# Tuning an antibody against a Nocardia monooxygenase

The target is an antibiotic biosynthesis monooxygenase from Nocardia, possibly a single domain of it: MTNLVVVARVSATPADADELERRLRLLSDASKTEPGCLEYEVFRSSEHPERFVSIEKYTDADAFAAHRETEHFHSIGLAQVIPMLATRDIQVYPADSRLG

The starting binder is an antibody Fv: VH: EVQLQQSGAELVRAGSSVKMSCKASGYTFTSSYMNWVKQRPGQGLEWIGYISPKYGKTKYNEKFKGKTTLTVDKSSSTAYMQLRSLTSEDSAVYFCARDDGQGWFAILDYWGQGTTLTVSS VL: DIQMTQTTSSLSASLGDRVTISCRASQDLFGLVNWYQQKPDGTVSLLIYYNSKLASGVPSRFSGSGSGTDYSLTISNLEQEDIATYFCQQSPQLPPTFGGGTKLEIK

Predicted structure:
Amino acid sequence: MTNLVVVARVSATPADADELERRLRLLSDASKTEPGCLEYEVFRSSEHPERFVSIEKYTDADAFAAHRETEHFHSIGLAQVIPMLATRDIQVYPADSRLG
Amino acid sequence: EVQLQQSGAELVRAGSSVKMSCKASGYTFTSSYMNWVKQRPGQGLEWIGYISPKYGKTKYNEKFKGKTTLTVDKSSSTAYMQLRSLTSEDSAVYFCARDDGQGWFAILDYWGQGTTLTVSS
Amino acid sequence: DIQMTQTTSSLSASLGDRVTISCRASQDLFGLVNWYQQKPDGTVSLLIYYNSKLASGVPSRFSGSGSGTDYSLTISNLEQEDIATYFCQQSPQLPPTFGGGTKLEIK
Repeated sequence: MTNLVVVARVSATPADADELERRLRLLSDASKTEPGCLEYEVFRSSEHPERFVSIEKYTDADAFAAHRETEHFHSIGLAQVIPMLATRDIQVYPADSRLG
Repeated sequence: EVQLQQSGAELVRAGSSVKMSCKASGYTFTSSYMNWVKQRPGQGLEWIGYISPKYGKTKYNEKFKGKTTLTVDKSSSTAYMQLRSLTSEDSAVYFCARDDGQGWFAILDYWGQGTTLTVSS
Repeated sequence: DIQMTQTTSSLSASLGDRVTISCRASQDLFGLVNWYQQKPDGTVSLLIYYNSKLASGVPSRFSGSGSGTDYSLTISNLEQEDIATYFCQQSPQLPPTFGGGTKLEIK
């Protein structure tokens, strides 16, 4: 059984950066209530304050699928976060236990 | 009804540049990313990159950096792709394709009819 | 880049048949796979997204399934209009990559 890790690199225009942070905080807080969401942390770049990274960990693929079906994914993620992104790069990785 | 109407077939000489267009209608042009995909006979489909029409920001497949430039004209709801330094490897059908507005993962819900590019030596 | 393999490049079947088209990935896709149909005239359309969700307007005879590295598209009652080439595409990583396609013909 392999946990999965999501690394989402997103940015907004500089003028929208503080609002993007607020919306990402709302999504993070809601996502942490999911039984299958093991970790969810949002980071803001110190050198490029319009750039953010969320690092998320889910029990398995079913847990991540359930995450994508939640009301907060739709109402916050799709309705509030996605429309204000200038760039996005989302990568999903298996958590490789062989690295210790 | 969402439609992506691409410009006509091109026959161009090696070493030159070409710019093709993709005119969008039936939705708010700035609400979705526009993607471009290359199809060579027998080689399948390759994603070239996307452009955010709202912000003009681009993301390219590393294989196509330096070869391609994606732009938009918001007033005409048109996306453009320019290919430079053409070789026979660039002969292909090129599609524009809309991301379904989700933004998280590439899901290409509407495609243009394709523009055939033939590069002659 | 994630490699996507459709080992069957062409397939012949009879009207009314149940047809399954396979796709294998070089790593776990976590159900993040889409399927596209390209008609003989070159027209491309989305059929399935997120492994099993039907795109708008797609007939219910199309279905997607699979997990891990192995995914499939099934047509439960083959019709003449289903003559096309079918491509899988992975979403978990940029660049998104496609299988080589499976051309479906009617006997």

HC and LC mark the antibody's heavy and light chains, each numbered sequentially. All structures and binding changes here are computed, and none is confirmed by measurement.

The site centers on a target strand running from Ala86 to Pro94. The antibody hydrogen-bonds along its backbone and forms salt bridges with target Arg88 and Asp89. Beside the strand, target Phe64, Phe73, Val81 and Ile82 offer a greasy helical surface to HC CDR3.

## Round 1: HC 102, HC 104 and LC 30

With HC Gln102 to His, HC Trp104 to Phe and LC Phe30 to Thr, the binder is predicted to grip far worse than the start. No reliable pose emerges. LC Phe30 normally covers target Leu4, Ala61, Val92, Tyr93 and Pro94. Threonine may be too small for that patch, though the three changes cannot be separated.

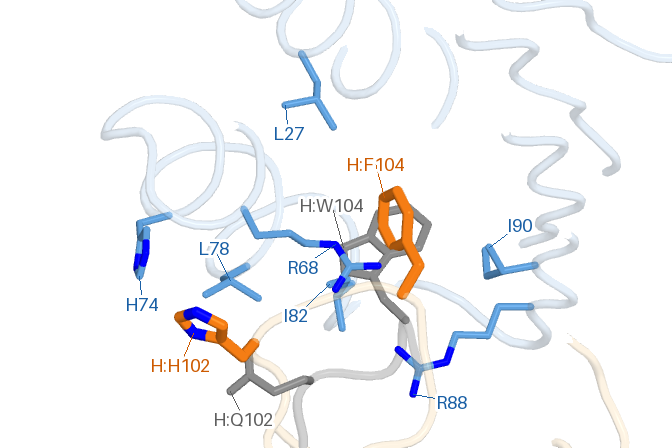
HC Trp104 to Phe and HC Gln102 to His near target Leu78, Ile82 and Ile90, with old side chains gray, new ones orange and target residues blue. Here and below, any dashes link polar atoms that lie close in one sampled model; the text counts only contacts that most of the models share.

## Round 2: HC 50 and LC 92

As for HC Tyr50 to Trp with LC Pro92 to Tyr, predicted binding ends up much worse. The model cannot place this binder confidently. Tryptophan lacks the hydroxyl that bonds to the target Arg88 backbone, and tyrosine may crowd the backbone pairing between LC 92 and target Val92.

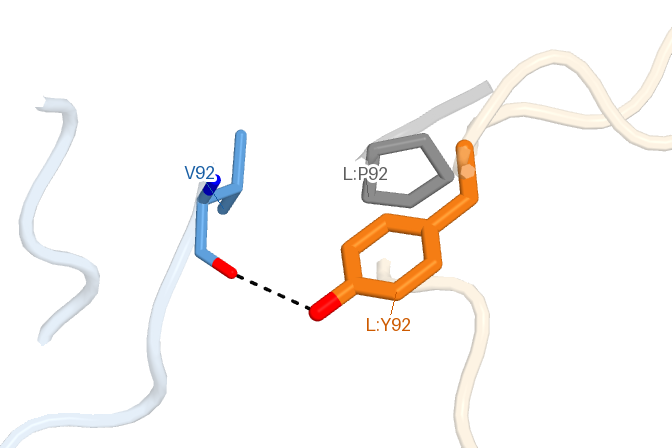
LC Pro92 to Tyr beside target Val92.

## Round 3: HC 99, HC 103 and LC 30

Judged against the starting design, HC Asp99 to Val, HC Gly103 to Leu and LC Phe30 to Met sharply diminish predicted binding. The pose is again uncertain. Valine cannot keep HC Asp99's salt bridge to target Arg88, one plausible cost alongside the missing LC ring.

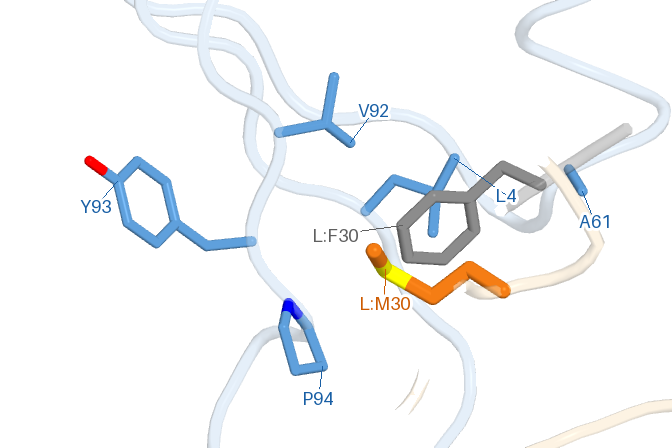
LC Phe30 to Met with target Leu4, Ala61, Val92, Tyr93 and Pro94.

## Round 4: HC 55, HC 104 and LC 92

With HC Tyr55 to Phe, HC Trp104 to Phe and LC Pro92 to Ala, the binder is predicted to grip better, and it becomes the current lead.

HC Phe55 gives up a hydrogen bond to the target Met84 backbone but still rests on target Thr13, Met84, Leu85 and Ala86. HC Phe104 keeps target Phe73, Ile82 and Ile90, trading Val81 for Leu85. LC Ala92 retains the backbone bond to target Val92 without proline's packing, and LC Gln93 now reaches target Tyr93. Smaller side chains may let the surfaces settle together, but the credit is shared.

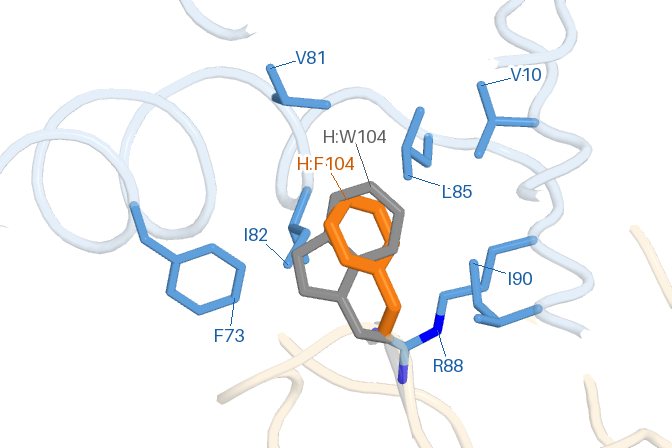
HC Trp104 to Phe among target Phe73, Val81, Ile82, Leu85 and Ile90.

## Round 5: HC 57, HC 103 and LC 30

As for HC Lys57 to Arg, HC Gly103 to Leu and LC Phe30 to Leu, modelled binding ends up far worse, with no dependable pose. Every replacement of LC Phe30 has now accompanied this result, suggesting its ring matters. However, HC Leu103 is also a repeat suspect.

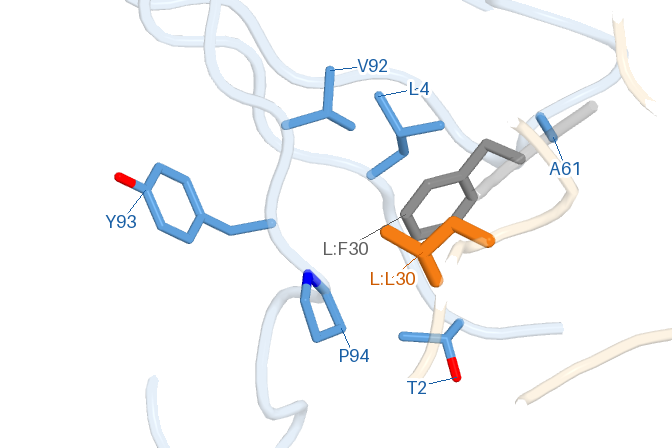
LC Phe30 to Leu facing target Leu4, Ala61, Val92, Tyr93 and Pro94.

## Round 6: HC 105

Judged against the current lead, HC Phe105 to Leu improves predicted binding and is carried forward. The old ring touches target Phe64, Ile90 and Val92, while leucine keeps only Ile90. Contacts alone do not explain the gain, though a smaller hydrophobic side chain may fit more comfortably.

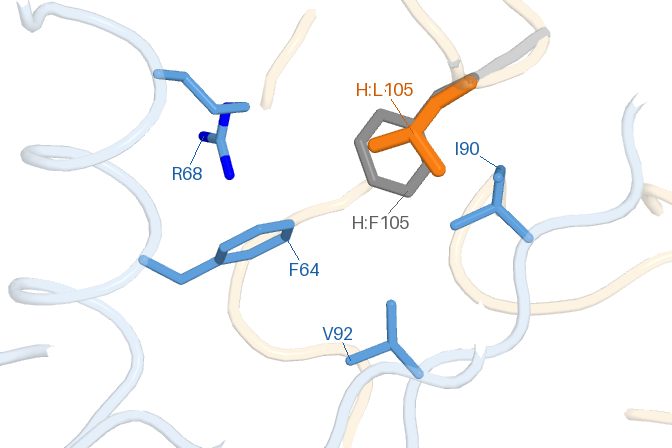
HC Phe105 to Leu near target Phe64, Ile90 and Val92.

## Round 7: HC 57 and HC 103

With HC Lys57 to Ser and HC Gly103 to Ser, the binder is expected to grip better, so both changes join the lead. Where lysine lies against target Ala86 and Thr87, HC Ser57 hydrogen-bonds to the Ala86 backbone, as HC Tyr33 now does too. HC Ser103 preserves glycine's backbone bond to target Arg88. The new bonds are a plausible source of the gain.

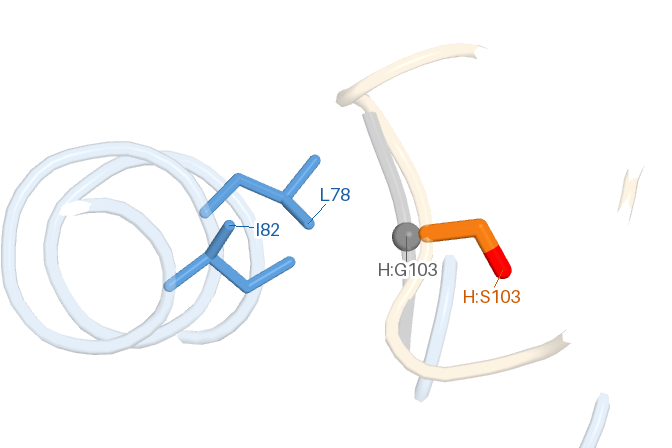
HC Gly103 to Ser near target Leu78 and Ile82.

## Round 8: HC 57 and HC 103

As for HC Ser57 to Ala with HC Ser103 to Tyr, predicted binding ends up worse. Alanine still touches target Ala86 but has no hydroxyl to bond with it. Tyrosine keeps the backbone bond to target Arg88 and adds bulk without new contacts. Either could be responsible.

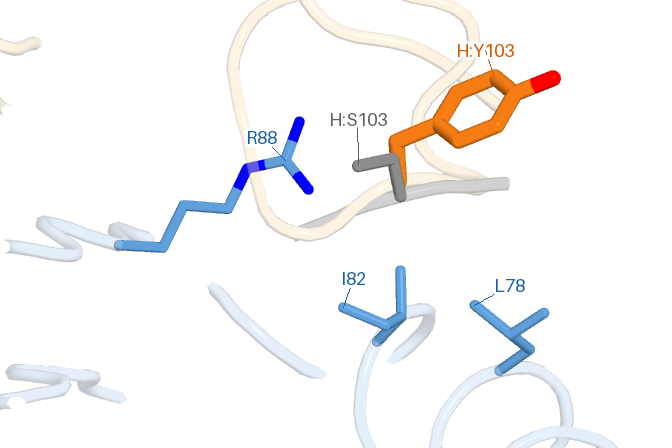
HC Ser103 to Tyr with target Leu78, Ile82 and Arg88.

## Round 9: HC 33, LC 32 and LC 92

Judged against the current lead, HC Tyr33 to Arg, LC Leu32 to Ile and LC Ala92 to Leu greatly weaken predicted binding. No convincing pose forms. HC Tyr33 lies against target Arg88, so arginine there may bring like charges together. The LC changes also reshape the surface facing target Val92.

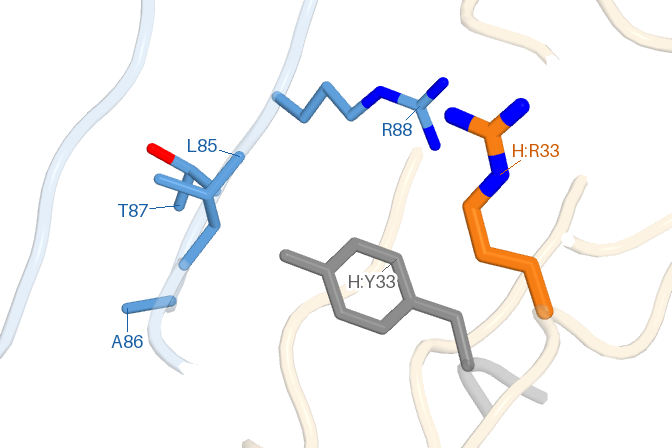
HC Tyr33 to Arg beside target Leu85, Ala86, Thr87 and Arg88.

## Round 10: LC 32

With LC Leu32 to Phe alone, the binder is predicted to grip far worse. The ring still meets target Phe64 and Val92, but LC Tyr50 loses target Arg68, and HC Phe104 shifts off target Gly77 and Val81 toward Arg88. The extra bulk seems to displace other parts of the interface.

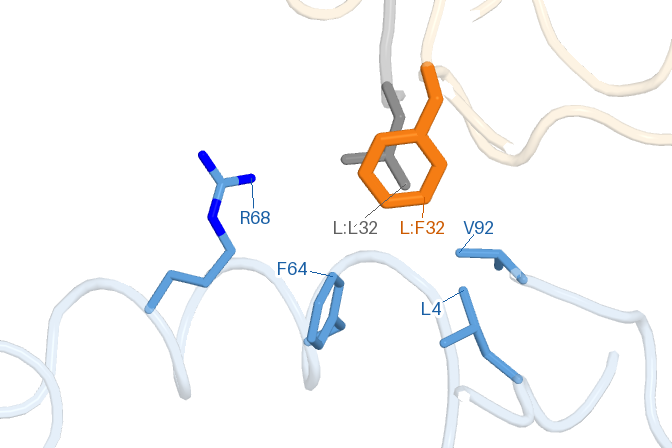
LC Leu32 to Phe with target Leu4, Phe64, Arg68 and Val92.

## Round 11: HC 33

As for HC Tyr33 to Phe, the binder is expected to bind about as well as before, and the lead keeps tyrosine. Hydrogen bonds to the target Leu85 and Ala86 backbone disappear, while the ring stays on Arg88 and picks up Thr87. The hydroxyl appears dispensable, perhaps because packing compensates.

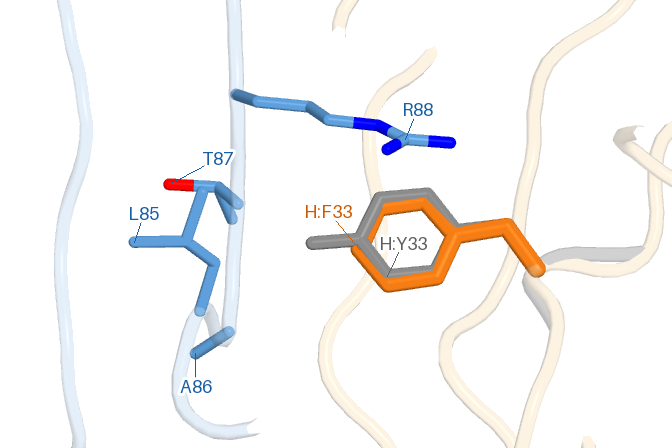
HC Tyr33 to Phe alongside target Leu85, Ala86, Thr87 and Arg88.

## Round 12: HC 50 and LC 94

Judged against the current lead, HC Tyr50 to Gly with LC Leu94 to Gln diminishes predicted binding. Glycine abandons the bond to the target Arg88 backbone, and target Ala86 loses its bond from HC Tyr33 and packing from HC Ser57. LC Gln94 keeps leucine's contacts and adds packing on target Gln91, making the missing tyrosine the likelier cause.

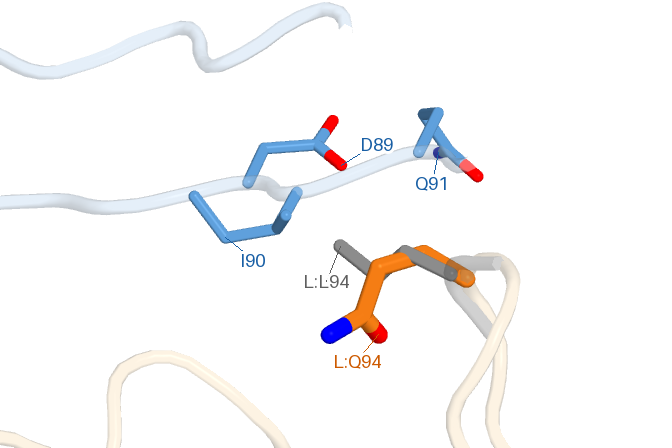
LC Leu94 to Gln next to target Asp89, Ile90 and Gln91.

## Round 13: LC 32

With LC Leu32 to Val, the modelled grip is worse. Valine loses target Val92 and only grazes Phe64. New contacts, from HC Leu105 to target Arg68 and LC Tyr50 to target Ala65, apparently do not compensate. Together with round 10, this suggests a space sized for leucine.

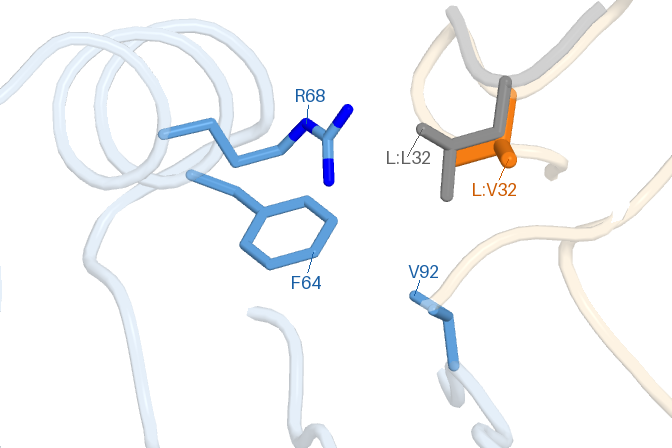
LC Leu32 to Val near target Phe64, Arg68 and Val92.

## Round 14: HC 55, HC 105 and LC 27

As for HC Phe55 to Gln, HC Leu105 to Tyr and LC Gln27 to Asp, predicted binding ends up far worse. HC Gln55 bonds to the target Met84 backbone but stops packing on Met84 and Leu85, and HC Tyr33 loses its bond to target Ala86. HC Tyr105 regains target Phe64, yet restores a ring where round 6 favors leucine. LC 27 is peripheral either way.

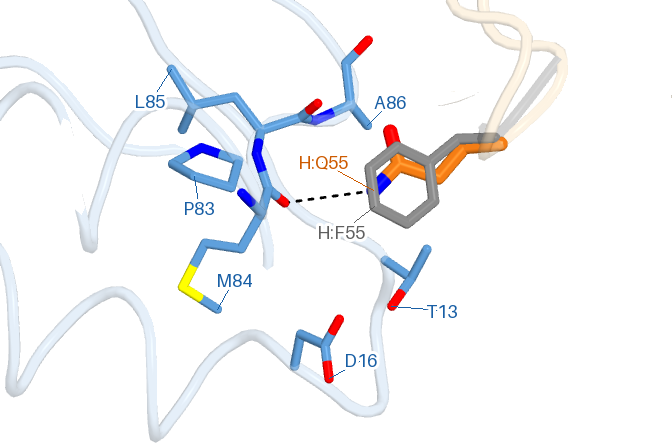
HC Phe55 to Gln with target Thr13, Met84, Leu85 and Ala86.

## Round 15: HC 52, HC 57 and HC 104

Judged against the current lead, HC Ser52 to Asp, HC Ser57 to Thr and HC Phe104 to Tyr sharply reduce predicted binding. HC Tyr104 gains target Phe64 but leaves Gly77, Val81, Ile82 and Leu85, perhaps because its hydroxyl suits that greasy pocket poorly. HC Thr57 keeps its bond to target Ala86, while HC Tyr33 loses its backbone bonds. HC Asp52, like serine, only brushes the target.

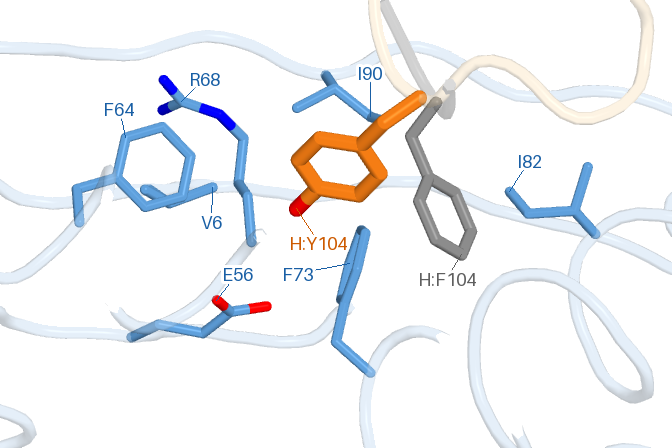
HC Phe104 to Tyr among target Phe64, Phe73, Ile82 and Ile90.

## Round 16: HC 52, HC 55 and LC 53

With HC Ser52 to Asp, HC Phe55 to Ile and LC Lys53 to Asp, the binder is predicted to grip far worse. HC Ile55 loses target Met84 and Leu85. LC Asp53 replaces a salt bridge to target Glu69 with a potentially repulsive charge. HC Asp52 again makes little contact, and its share is unclear.

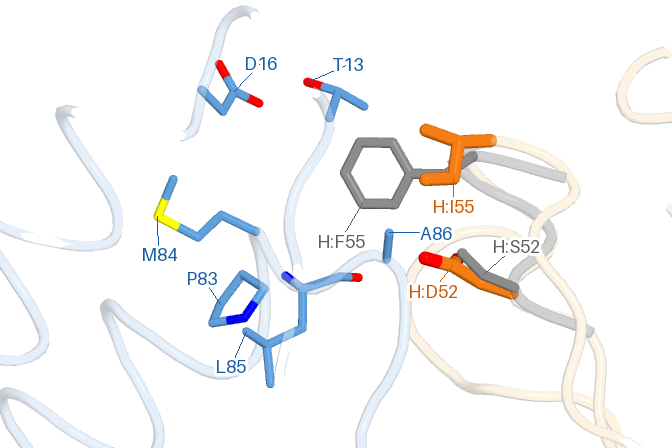
HC Phe55 to Ile and HC Ser52 to Asp near target Thr13, Met84, Leu85 and Ala86.

## The final design

The best design overall comes from round 7: VH: EVQLQQSGAELVRAGSSVKMSCKASGYTFTSSYMNWVKQRPGQGLEWIGYISPKFGSTKYNEKFKGKTTLTVDKSSSTAYMQLRSLTSEDSAVYFCARDDGQSFLAILDYWGQGTTLTVSS VL: DIQMTQTTSSLSASLGDRVTISCRASQDLFGLVNWYQQKPDGTVSLLIYYNSKLASGVPSRFSGSGSGTDYSLTISNLEQEDIATYFCQQSAQLPPTFGGGTKLEIK

It carries HC Phe55, Ser57, Ser103, Phe104 and Leu105, plus LC Ala92. It is predicted to bind far better than the start, with a confidently modelled interface.

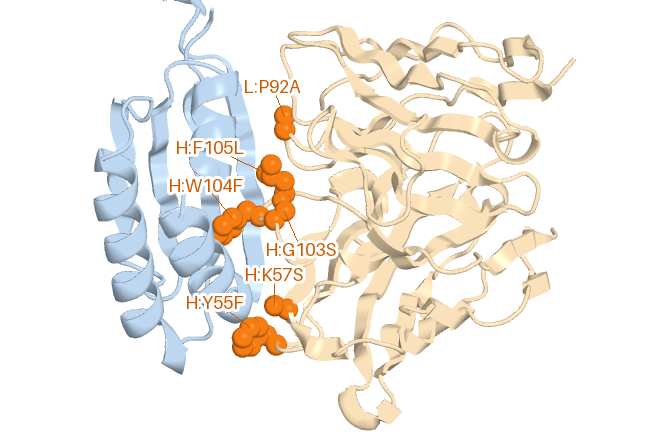
The whole final complex, with the target pale blue, the binder pale orange and side chains that differ from the start as orange spheres.

## What this target wants

The predictions favor hydrogen bonds along the target's exposed strand: HC Ser57 to Ala86, HC Tyr50 and the HC 103 backbone to Arg88, and LC 92 to 94 along Gln91 and Val92. Small residues appear to suit HC 57, HC 103 and LC 92, while HC 33 accepts tyrosine or phenylalanine.

They also favor hydrophobic side chains of the right size. The clearest cases, each tested alone, are leucine at LC 32 against target Phe64 and Val92, and leucine at HC 105 against target Ile90. Combined changes point to phenylalanine at HC 104 in the helical pocket, at HC 55 over target Met84 and Leu85, and at LC 30 near target Tyr93 and Pro94.

The modelled results argue for keeping HC Asp99 opposite target Arg88 and LC Lys53 opposite target Glu69, though neither is tested alone. They argue against like charges at those spots, polar replacements for the packing rings, and extra bulk at LC 32, LC 92, HC 103 or HC 105.